The target was death domain-containing protein CRADD, with this sequence: MNPQHRQLLRNLRMQLCAEVLVDGFVVQYLYQEGILTESHLQEISSQLTSQRKTLLLLDILPSRGPKAFSAFLESLQEFPWVQEKLWAQCKEIPEAPADKLLGIPAHVQNNPPTDKQINQLASMLGSEWEHIILCLGLSQNAIHQCKVNHPCNVQSQMVAAFIMWRQRLGKKATLQCLCNSLLAADVDPSLIQQMLK

The starting binder was a nanobody, numbered here sequentially along its chain: QVQLVESGGGLVQAGGSLRLSCAASGRTSSIIIMGWFRQAPGKEREFVAVVFWRTGYTDYAHSVKGRFTISRDNAKNTVYLQMNSLKPEDTAVYYCAVLASFSNLFEFDYWGQGTQVTVSS

The two are predicted to dock like this:
Amino acid sequence: MNPQHRQLLRNLRMQLCAEVLVDGFVVQYLYQEGILTESHLQEISSQLTSQRKTLLLLDILPSRGPKAFSAFLESLQEFPWVQEKLWAQCKEIPEAPADKLLGIPAHVQNNPPTDKQINQLASMLGSEWEHIILCLGLSQNAIHQCKVNHPCNVQSQMVAAFIMWRQRLGKKATLQCLCNSLLAADVDPSLIQQMLK
Amino acid sequence: QVQLVESGGGLVQAGGSLRLSCAASGRTSSIIIMGWFRQAPGKEREFVAVVFWRTGYTDYAHSVKGRFTISRDNAKNTVYLQMNSLKPEDTAVYYCAVLASFSNLFEFDYWGQGTQVTVSS
């Protein structure tokens, strides 16, 4: 999730807790769109109060990719006053595009990442790699397949997942796309720059 | 697909008023937000006003708040912008826009051709 959207949800945490009922359409829509996993649905369902269900969802969403905020906003059809407030406050937030933060040369932005770059990235990432892969547009099933195919080797799981993304998205699998997803997942810009070398 | 047609632009003296209209046609059941943007020569397009189609909730740019009023007629699929106390700084091409999903947040999906508003001193 974009850092500015993360801060907005943090600022409105108590209001969202008071005004949104997430059990039902909200969590089901987020599951359908690949923002939530089945495990997340079960954790949310097990909470004793609707406030706790909302708080748990708000704790999960920041880690669920660059599309998590827009999907959450879409899911609030039964709470239009919340949609309006989120939309209105979100439009006041300045954008910080990846090309300004990283200084990526224009001629490399549209190229796909190389095998060397993917391997270097996989050596530098931690547990956030699954989140990044979901942000890039792969499904939870694709992540599970990578884990099954490379048991006991997380780096091989990561490499397989990034290669699968590159292969499936073809021309759309650009370095610009990857870097934007890495920044949205709060990956340190210095690590991203090291990958680009 | 939604088509948008603006009308009501023109030349007006500072302190005057104009009313813009925008009629929507096509797949109008998908409309979430209708609004107005403007672009002065050599400047970026800027937000002016929006109305949420179901609720009637409105929001305005700070530069026009108190002077401009957006309203809607759901039966005619039409949005209006009442512009009062016009200033030369309000001179721009005014565009009607529709948001049909939040997938790209503030990237409006459909745009009109624009109507020129010129405010003379």

The site was a helical surface around the target's W87. The nanobody surrounded that tryptophan with I33 from CDR1, V50 and F52 from CDR2, and F102, F106 and F108 from CDR3. On one side, CDR2 met the target's P80, E84 and K91. On the other, CDR3 reached the target's F69, S70, L73 and E74. The structures were generated by a model and their effects on binding were predicted, so nothing here was measured.

The first trial, R54D/F102Y, scored above the starting design. In CDR2, position 54 had no steady contact as either arginine or aspartate. In CDR3, Y102 kept the phenylalanine's packing against the target's L73, E74 and Q83, but lost its contact with W87 and its backbone hydrogen bond to E74. Meanwhile, the binder's S101 gained a hydrogen bond to E74, and its D59 packed against W87 and K91. Tyrosine may suit this partly polar patch, though neither replacement could be credited alone. Both were carried forward in the best design so far.

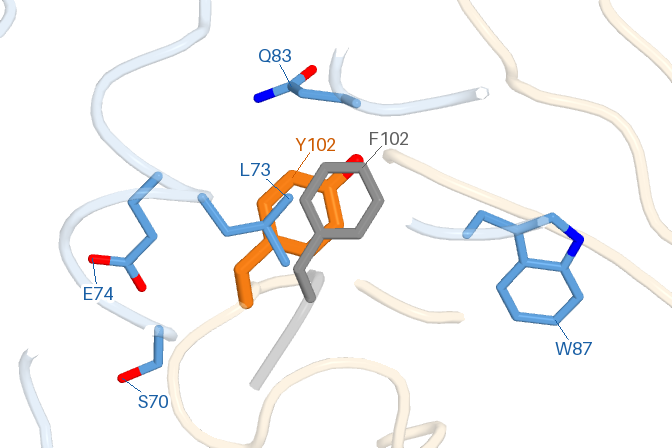
F102Y beside the target's L73, E74, Q83 and W87, with the old side chain gray, the new one orange and target residues blue. Here and below, any dashes link polar atoms that lie close in one sampled model; a bond that most other predictions lack is treated as absent in the text.

In the second trial, F52K, predicted affinity fell sharply. The CDR2 phenylalanine had rested against the target's E84 and W87, and with lysine the model found no reliable placement for the nanobody. A positive charge near a glutamate apparently could not make up for losing the ring.

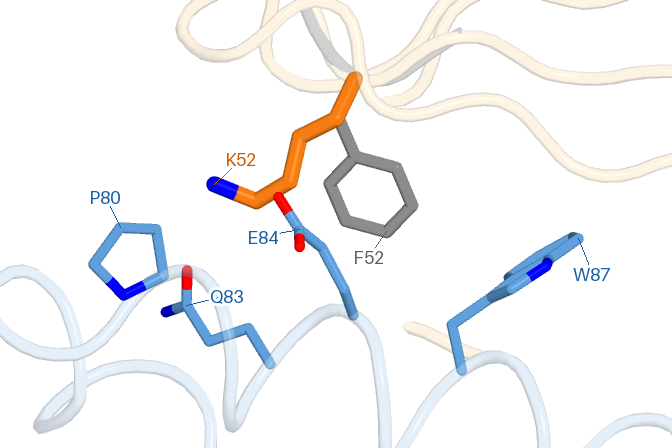
F52K, overlaid on the earlier pose, near the target's E84 and W87.

The third trial, F52M, also ranked far worse than the best design so far. Methionine kept the position hydrophobic, yet the binding mode was again uncertain. That suggested the target's W87 favored a flat, rigid partner over a flexible one.

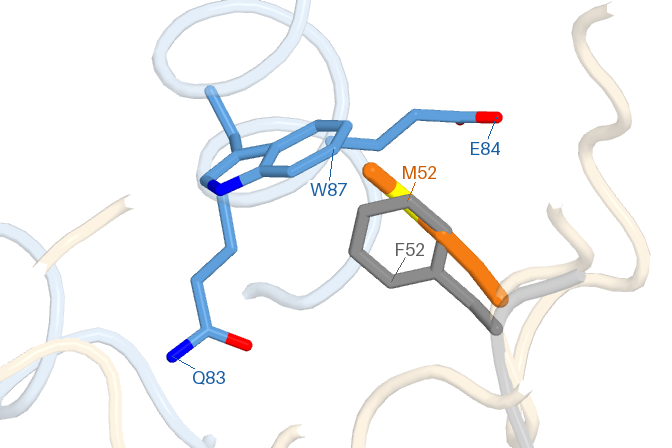
F52M near the target's Q83, E84 and W87.

With Y57K/Y102G, the fourth trial, the nanobody was much less likely to bind, by the model. One tyrosine had covered the target's E84 from CDR2, and the other its L73, E74 and Q83 from CDR3. No dependable complex emerged, and with both rings gone, their contributions could not be separated.

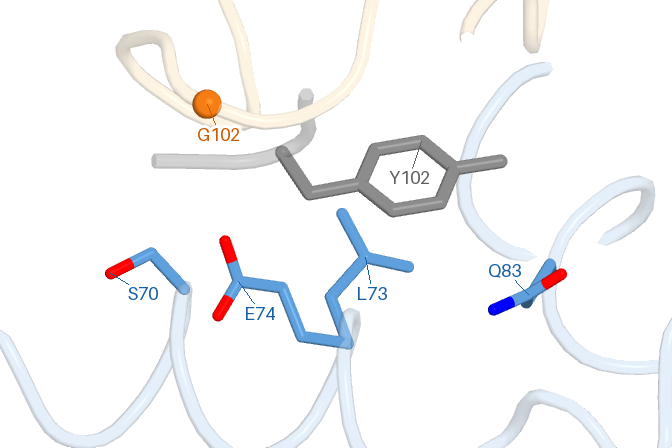
Y102G, overlaid on the earlier pose, near the target's L73, E74 and Q83.

The fifth trial, Y102L/F106D, scored far below the best design so far. F106 had sat among the target's L73, L86, W87 and C90, a nonpolar patch where burying an aspartate would probably be costly. Leucine also removed the ring at 102, and the model could not settle on a pose.

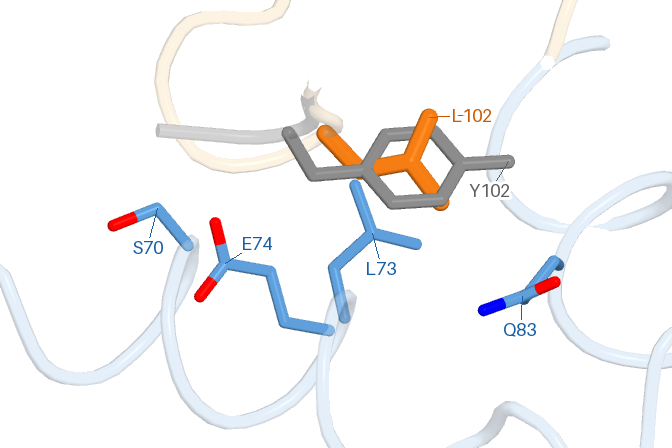
Y102L, overlaid on the earlier pose, near the target's L73, E74 and Q83.

The sixth trial brought F52I/S103R and a steep fall in predicted affinity. Isoleucine still touched the target's E84 but no longer its W87. In CDR3, S103 had hydrogen-bonded to the target's E74 through both backbone and side chain. Arginine instead packed against A71 and E74, hydrogen-bonded to Y29 and formed a salt bridge with E33, all on the target. The nanobody shifted, and its F47, T55 and Y57 lost contacts. The new polar links apparently did not compensate for the disrupted fit.

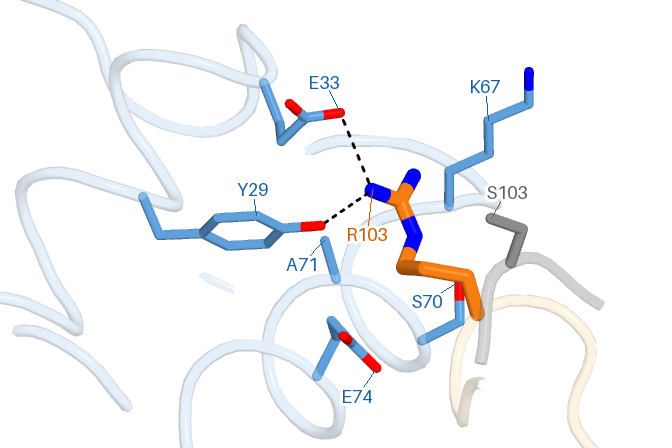
S103R among the target's Y29, E33, A71 and E74.

F108Y, the seventh trial, ranked far worse. This CDR3 phenylalanine had packed against the target's W87, and adding a single hydroxyl left no convincing pose. Perhaps there was no room or hydrogen-bond partner for it.

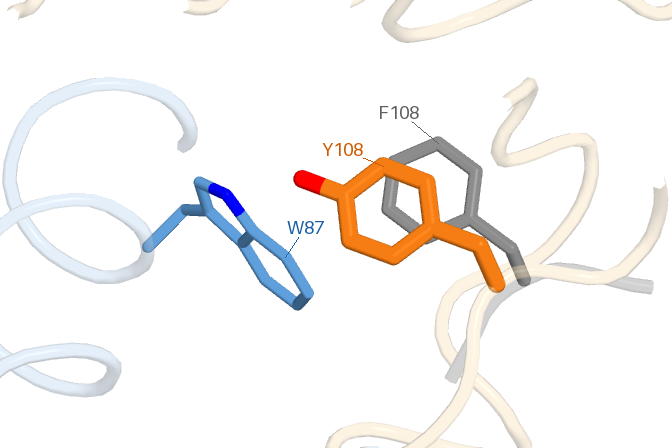
F108Y beside the target's W87.

In the eighth trial, S103G/F106D made binding much less likely, by the model. Glycine removed the hydroxyl that had bonded to the target's E74, while aspartate again replaced the ring facing L73, L86, W87 and C90. The complex was poorly defined. The charge was a plausible cause, but it was never tested alone.

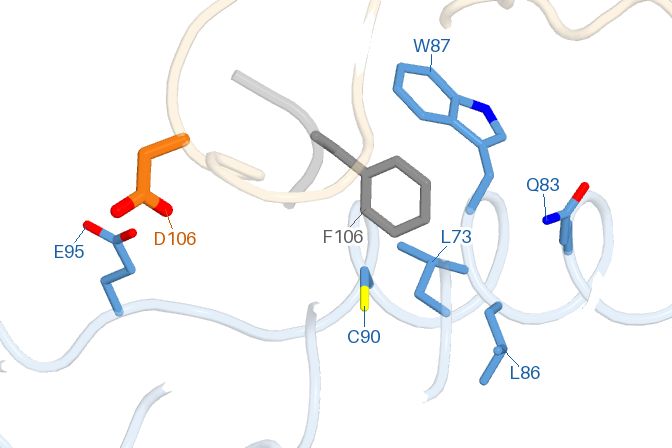
F106D, overlaid on the earlier pose, near the target's L73, L86, W87 and C90.

The ninth trial, S101D/S103R, scored far below the best design so far. Both CDR3 serines had hydrogen-bonded to the target's E74. Now D101 put a negative charge close to that glutamate, while R103 packed against it and formed a salt bridge with the target's E33. Contacts around the target's W87 were also rearranged. Charge repulsion and the lost hydrogen bonds may both have contributed.

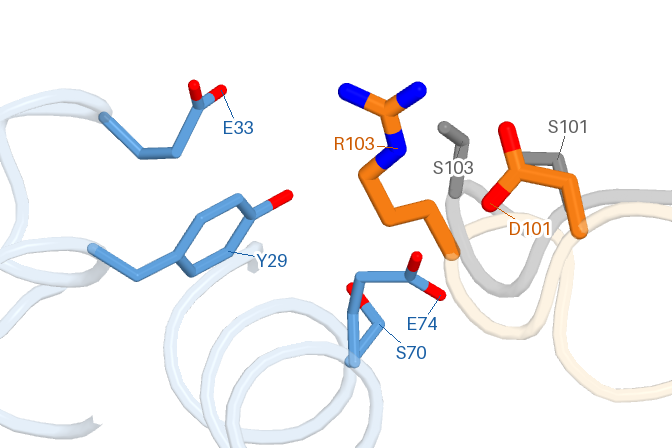
S101D/S103R near the target's E33 and E74.

Predicted affinity fell heavily with F52W/Y102S, the tenth trial. A larger ring now stood at the position facing the target's E84 and W87, and a small serine replaced the ring on L73, E74 and Q83. Crowding at one spot or a gap at the other could explain why no trustworthy pose appeared.

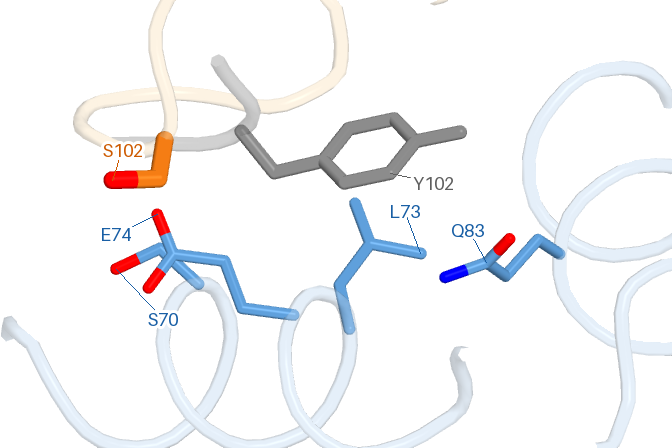
Y102S, overlaid on the earlier pose, near the target's L73, E74 and Q83.

The eleventh trial, F52Y/F106L, ranked far worse too. Both phenylalanines had packed against the target's W87. One gained a hydroxyl and the other became a smaller aliphatic residue, leaving the nanobody without a clear placement. These modest changes were not tolerated together, though either might have been responsible.

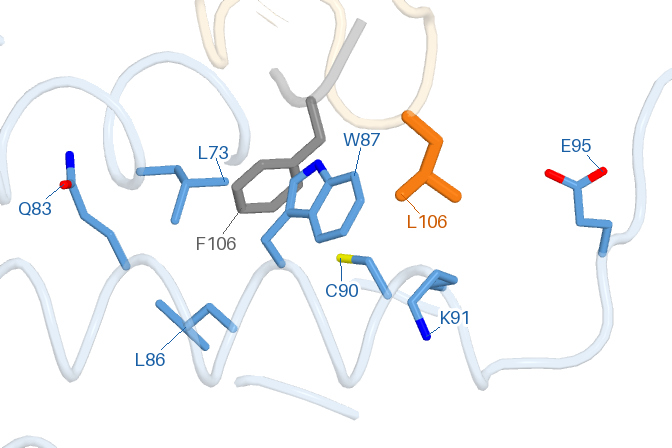
F106L near the target's L73, L86, W87 and C90.

The twelfth trial tested Y102L alone, and it scored far below the best design so far. Without the tyrosine on the target's L73, E74 and Q83, the pose became unreliable. Phenylalanine and tyrosine had each supported a complex, so a broad ring seemed to matter more than hydrophobicity alone.

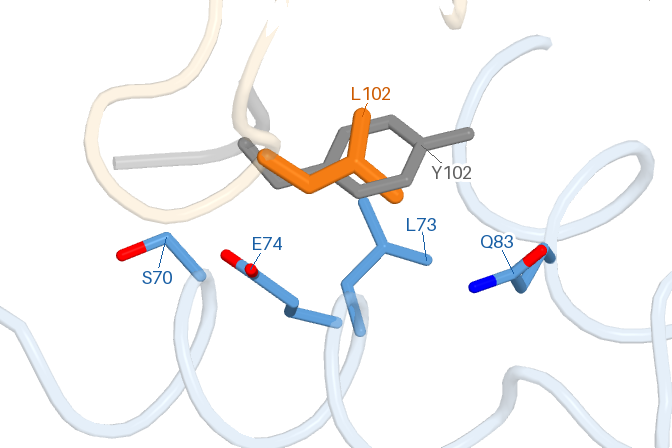
Y102L beside the target's L73, E74 and Q83.

By the model, Y57W/Y102Q was far less likely to bind in the thirteenth trial. Tryptophan enlarged the side chain that had lain against the target's E84, and glutamine offered polarity without a ring at 102. No well-defined complex resulted. This fitted an aromatic preference at 102, but left the effect of W57 unknown.

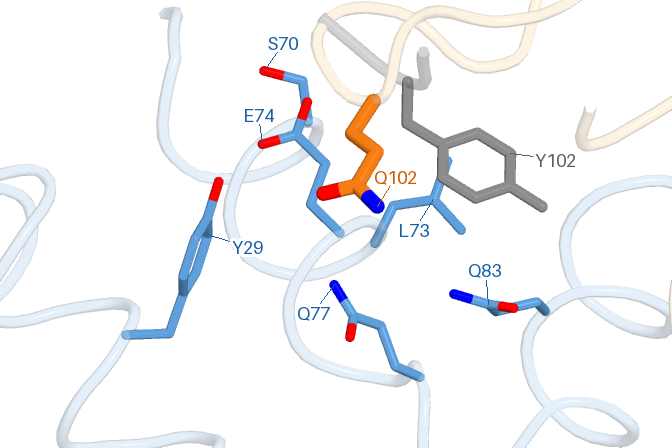
Y102Q, overlaid on the earlier pose, near the target's L73, E74 and Q83.

With L105G, the fourteenth trial, predicted affinity rose. The CDR3 leucine had packed against the target's H5, F69 and S70, whereas glycine only grazed F69, S70 and L73. Elsewhere, the binder's framework H62 gained packing and a hydrogen bond with the target's E92, and the backbone of S103 bonded to the target's S70. The binder's T55 lost its contact with P80, and its S101 lost the bond to E74. Less bulk, or a more flexible backbone, may have let the loop settle more comfortably. L105G joined R54D/F102Y in the best design so far.

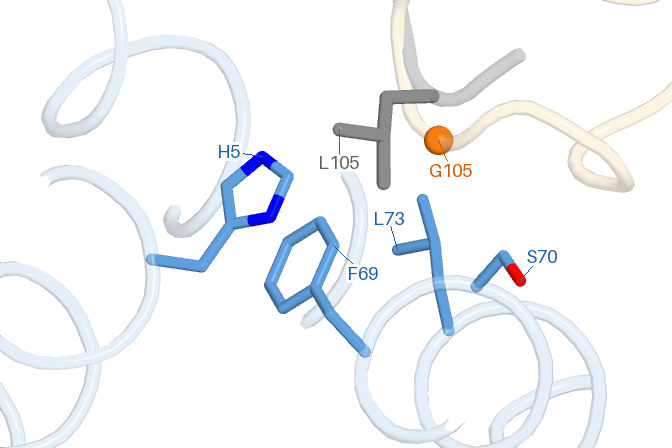
L105G near the target's H5, F69, S70 and L73.

The fifteenth trial, F106Y, ranked far worse than that new design. Tyrosine kept the packing against the target's F69, L73, L86, W87 and C90, and added hydrogen bonds to the backbone of Q83 and W87. However, the binder's H62 lost its hold on the target's E92. Accommodating the hydroxyl may have nudged the nanobody out of position, so extra hydrogen bonds were no guarantee of a better design.

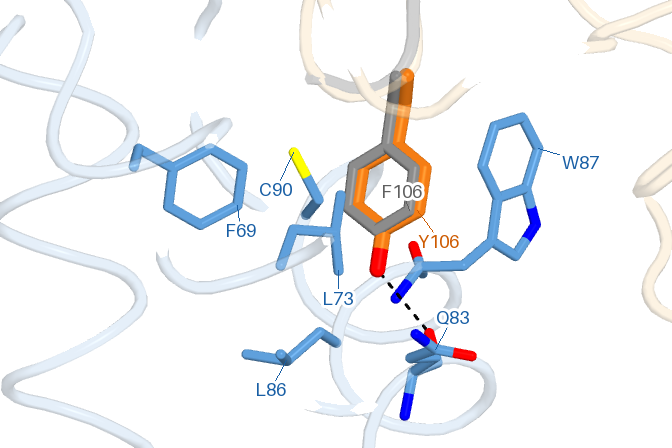
F106Y among the target's F69, L73, Q83, L86, W87 and C90.

In the sixteenth trial, Y102S alone sent predicted affinity steeply down. Serine kept a hydroxyl but presumably could not span the target's L73, E74 and Q83, and the model found no reliable pose. Again, the ring appeared to be the important part.

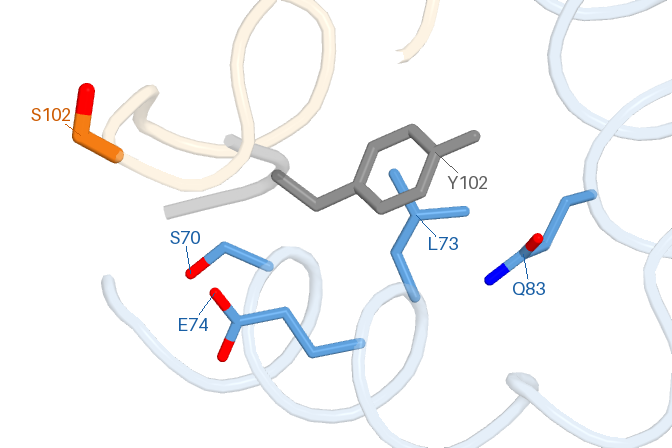
Y102S, overlaid on the earlier pose, beside the target's L73, E74 and Q83.

The seventeenth trial, S103R/F106Y, scored below the best design so far. R103 kept the backbone hydrogen bond to the target's S70, and Y106 made the same contacts as before. The binder's H62 lost its packing against the target's E92 but retained the hydrogen bond. The loss was milder than with F106Y alone, so arginine seemed to soften it, although its own contacts did not explain how.

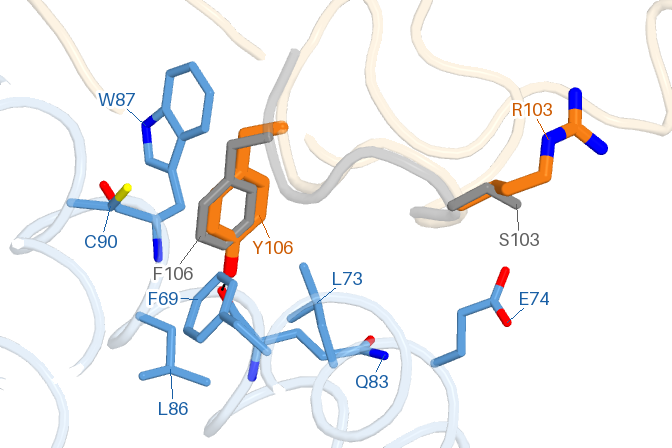
S103R/F106Y near the target's L73, E74, Q83, W87 and C90.

S103T, the eighteenth trial, left predicted affinity about level. Threonine made the same backbone hydrogen bond to the target's S70 as serine had, a link that needed no particular side chain. The replacement was not carried forward.

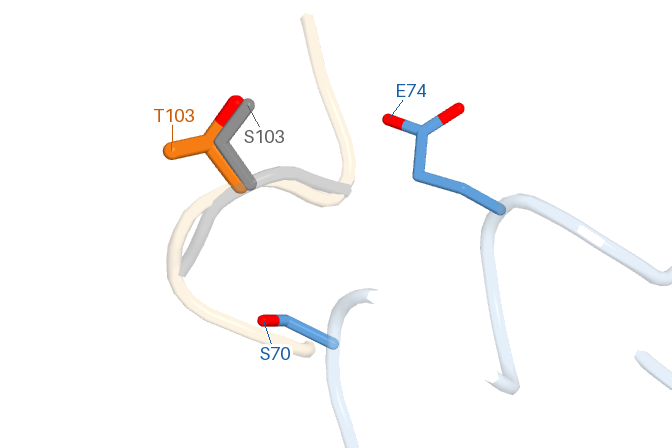
S103T near the target's S70 and E74.

The overall best design was therefore R54D/F102Y/L105G. It ranked far better than the start, with a moderately confident predicted interface and this sequence: QVQLVESGGGLVQAGGSLRLSCAASGRTSSIIIMGWFRQAPGKEREFVAVVFWDTGYTDYAHSVKGRFTISRDNAKNTVYLQMNSLKPEDTAVYYCAVLASYSNGFEFDYWGQGTQVTVSS

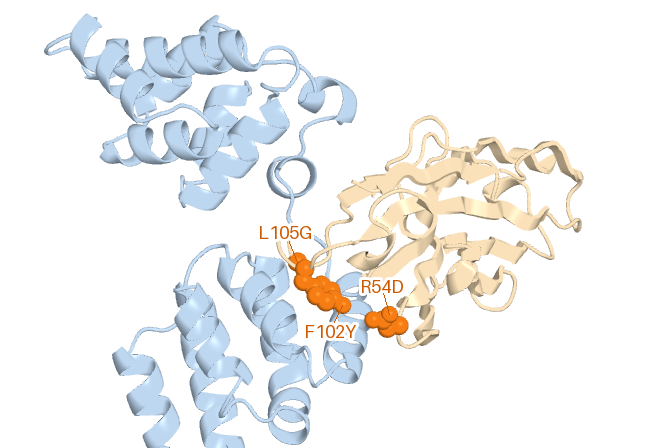
The final complex, with the target pale blue, the nanobody pale orange and the side chains that differ from the start as orange spheres.

So what did this target want? The predictions favored a close-fitting, largely aromatic surround for its W87, with phenylalanine at binder positions 52, 106 and 108, supported by F47 and V50. They also favored a ring at 102, tyrosine in the best design, across the target's L73, E74 and Q83. At 105, glycine was preferred to leucine, while serine and threonine served about equally at 103.

Around that core, the modelled interface used the binder's T55 and Y57 against the target's E84, its D59 against W87 and K91, and its H62 against E92, though none of these was tested alone. The predictions argued against losing the ring at 52 or 102 and against adding a hydroxyl at 106 or 108. Less firmly, because the evidence came from paired replacements, they also discouraged an acidic residue in the nonpolar patch at 106 or beside the target's E74.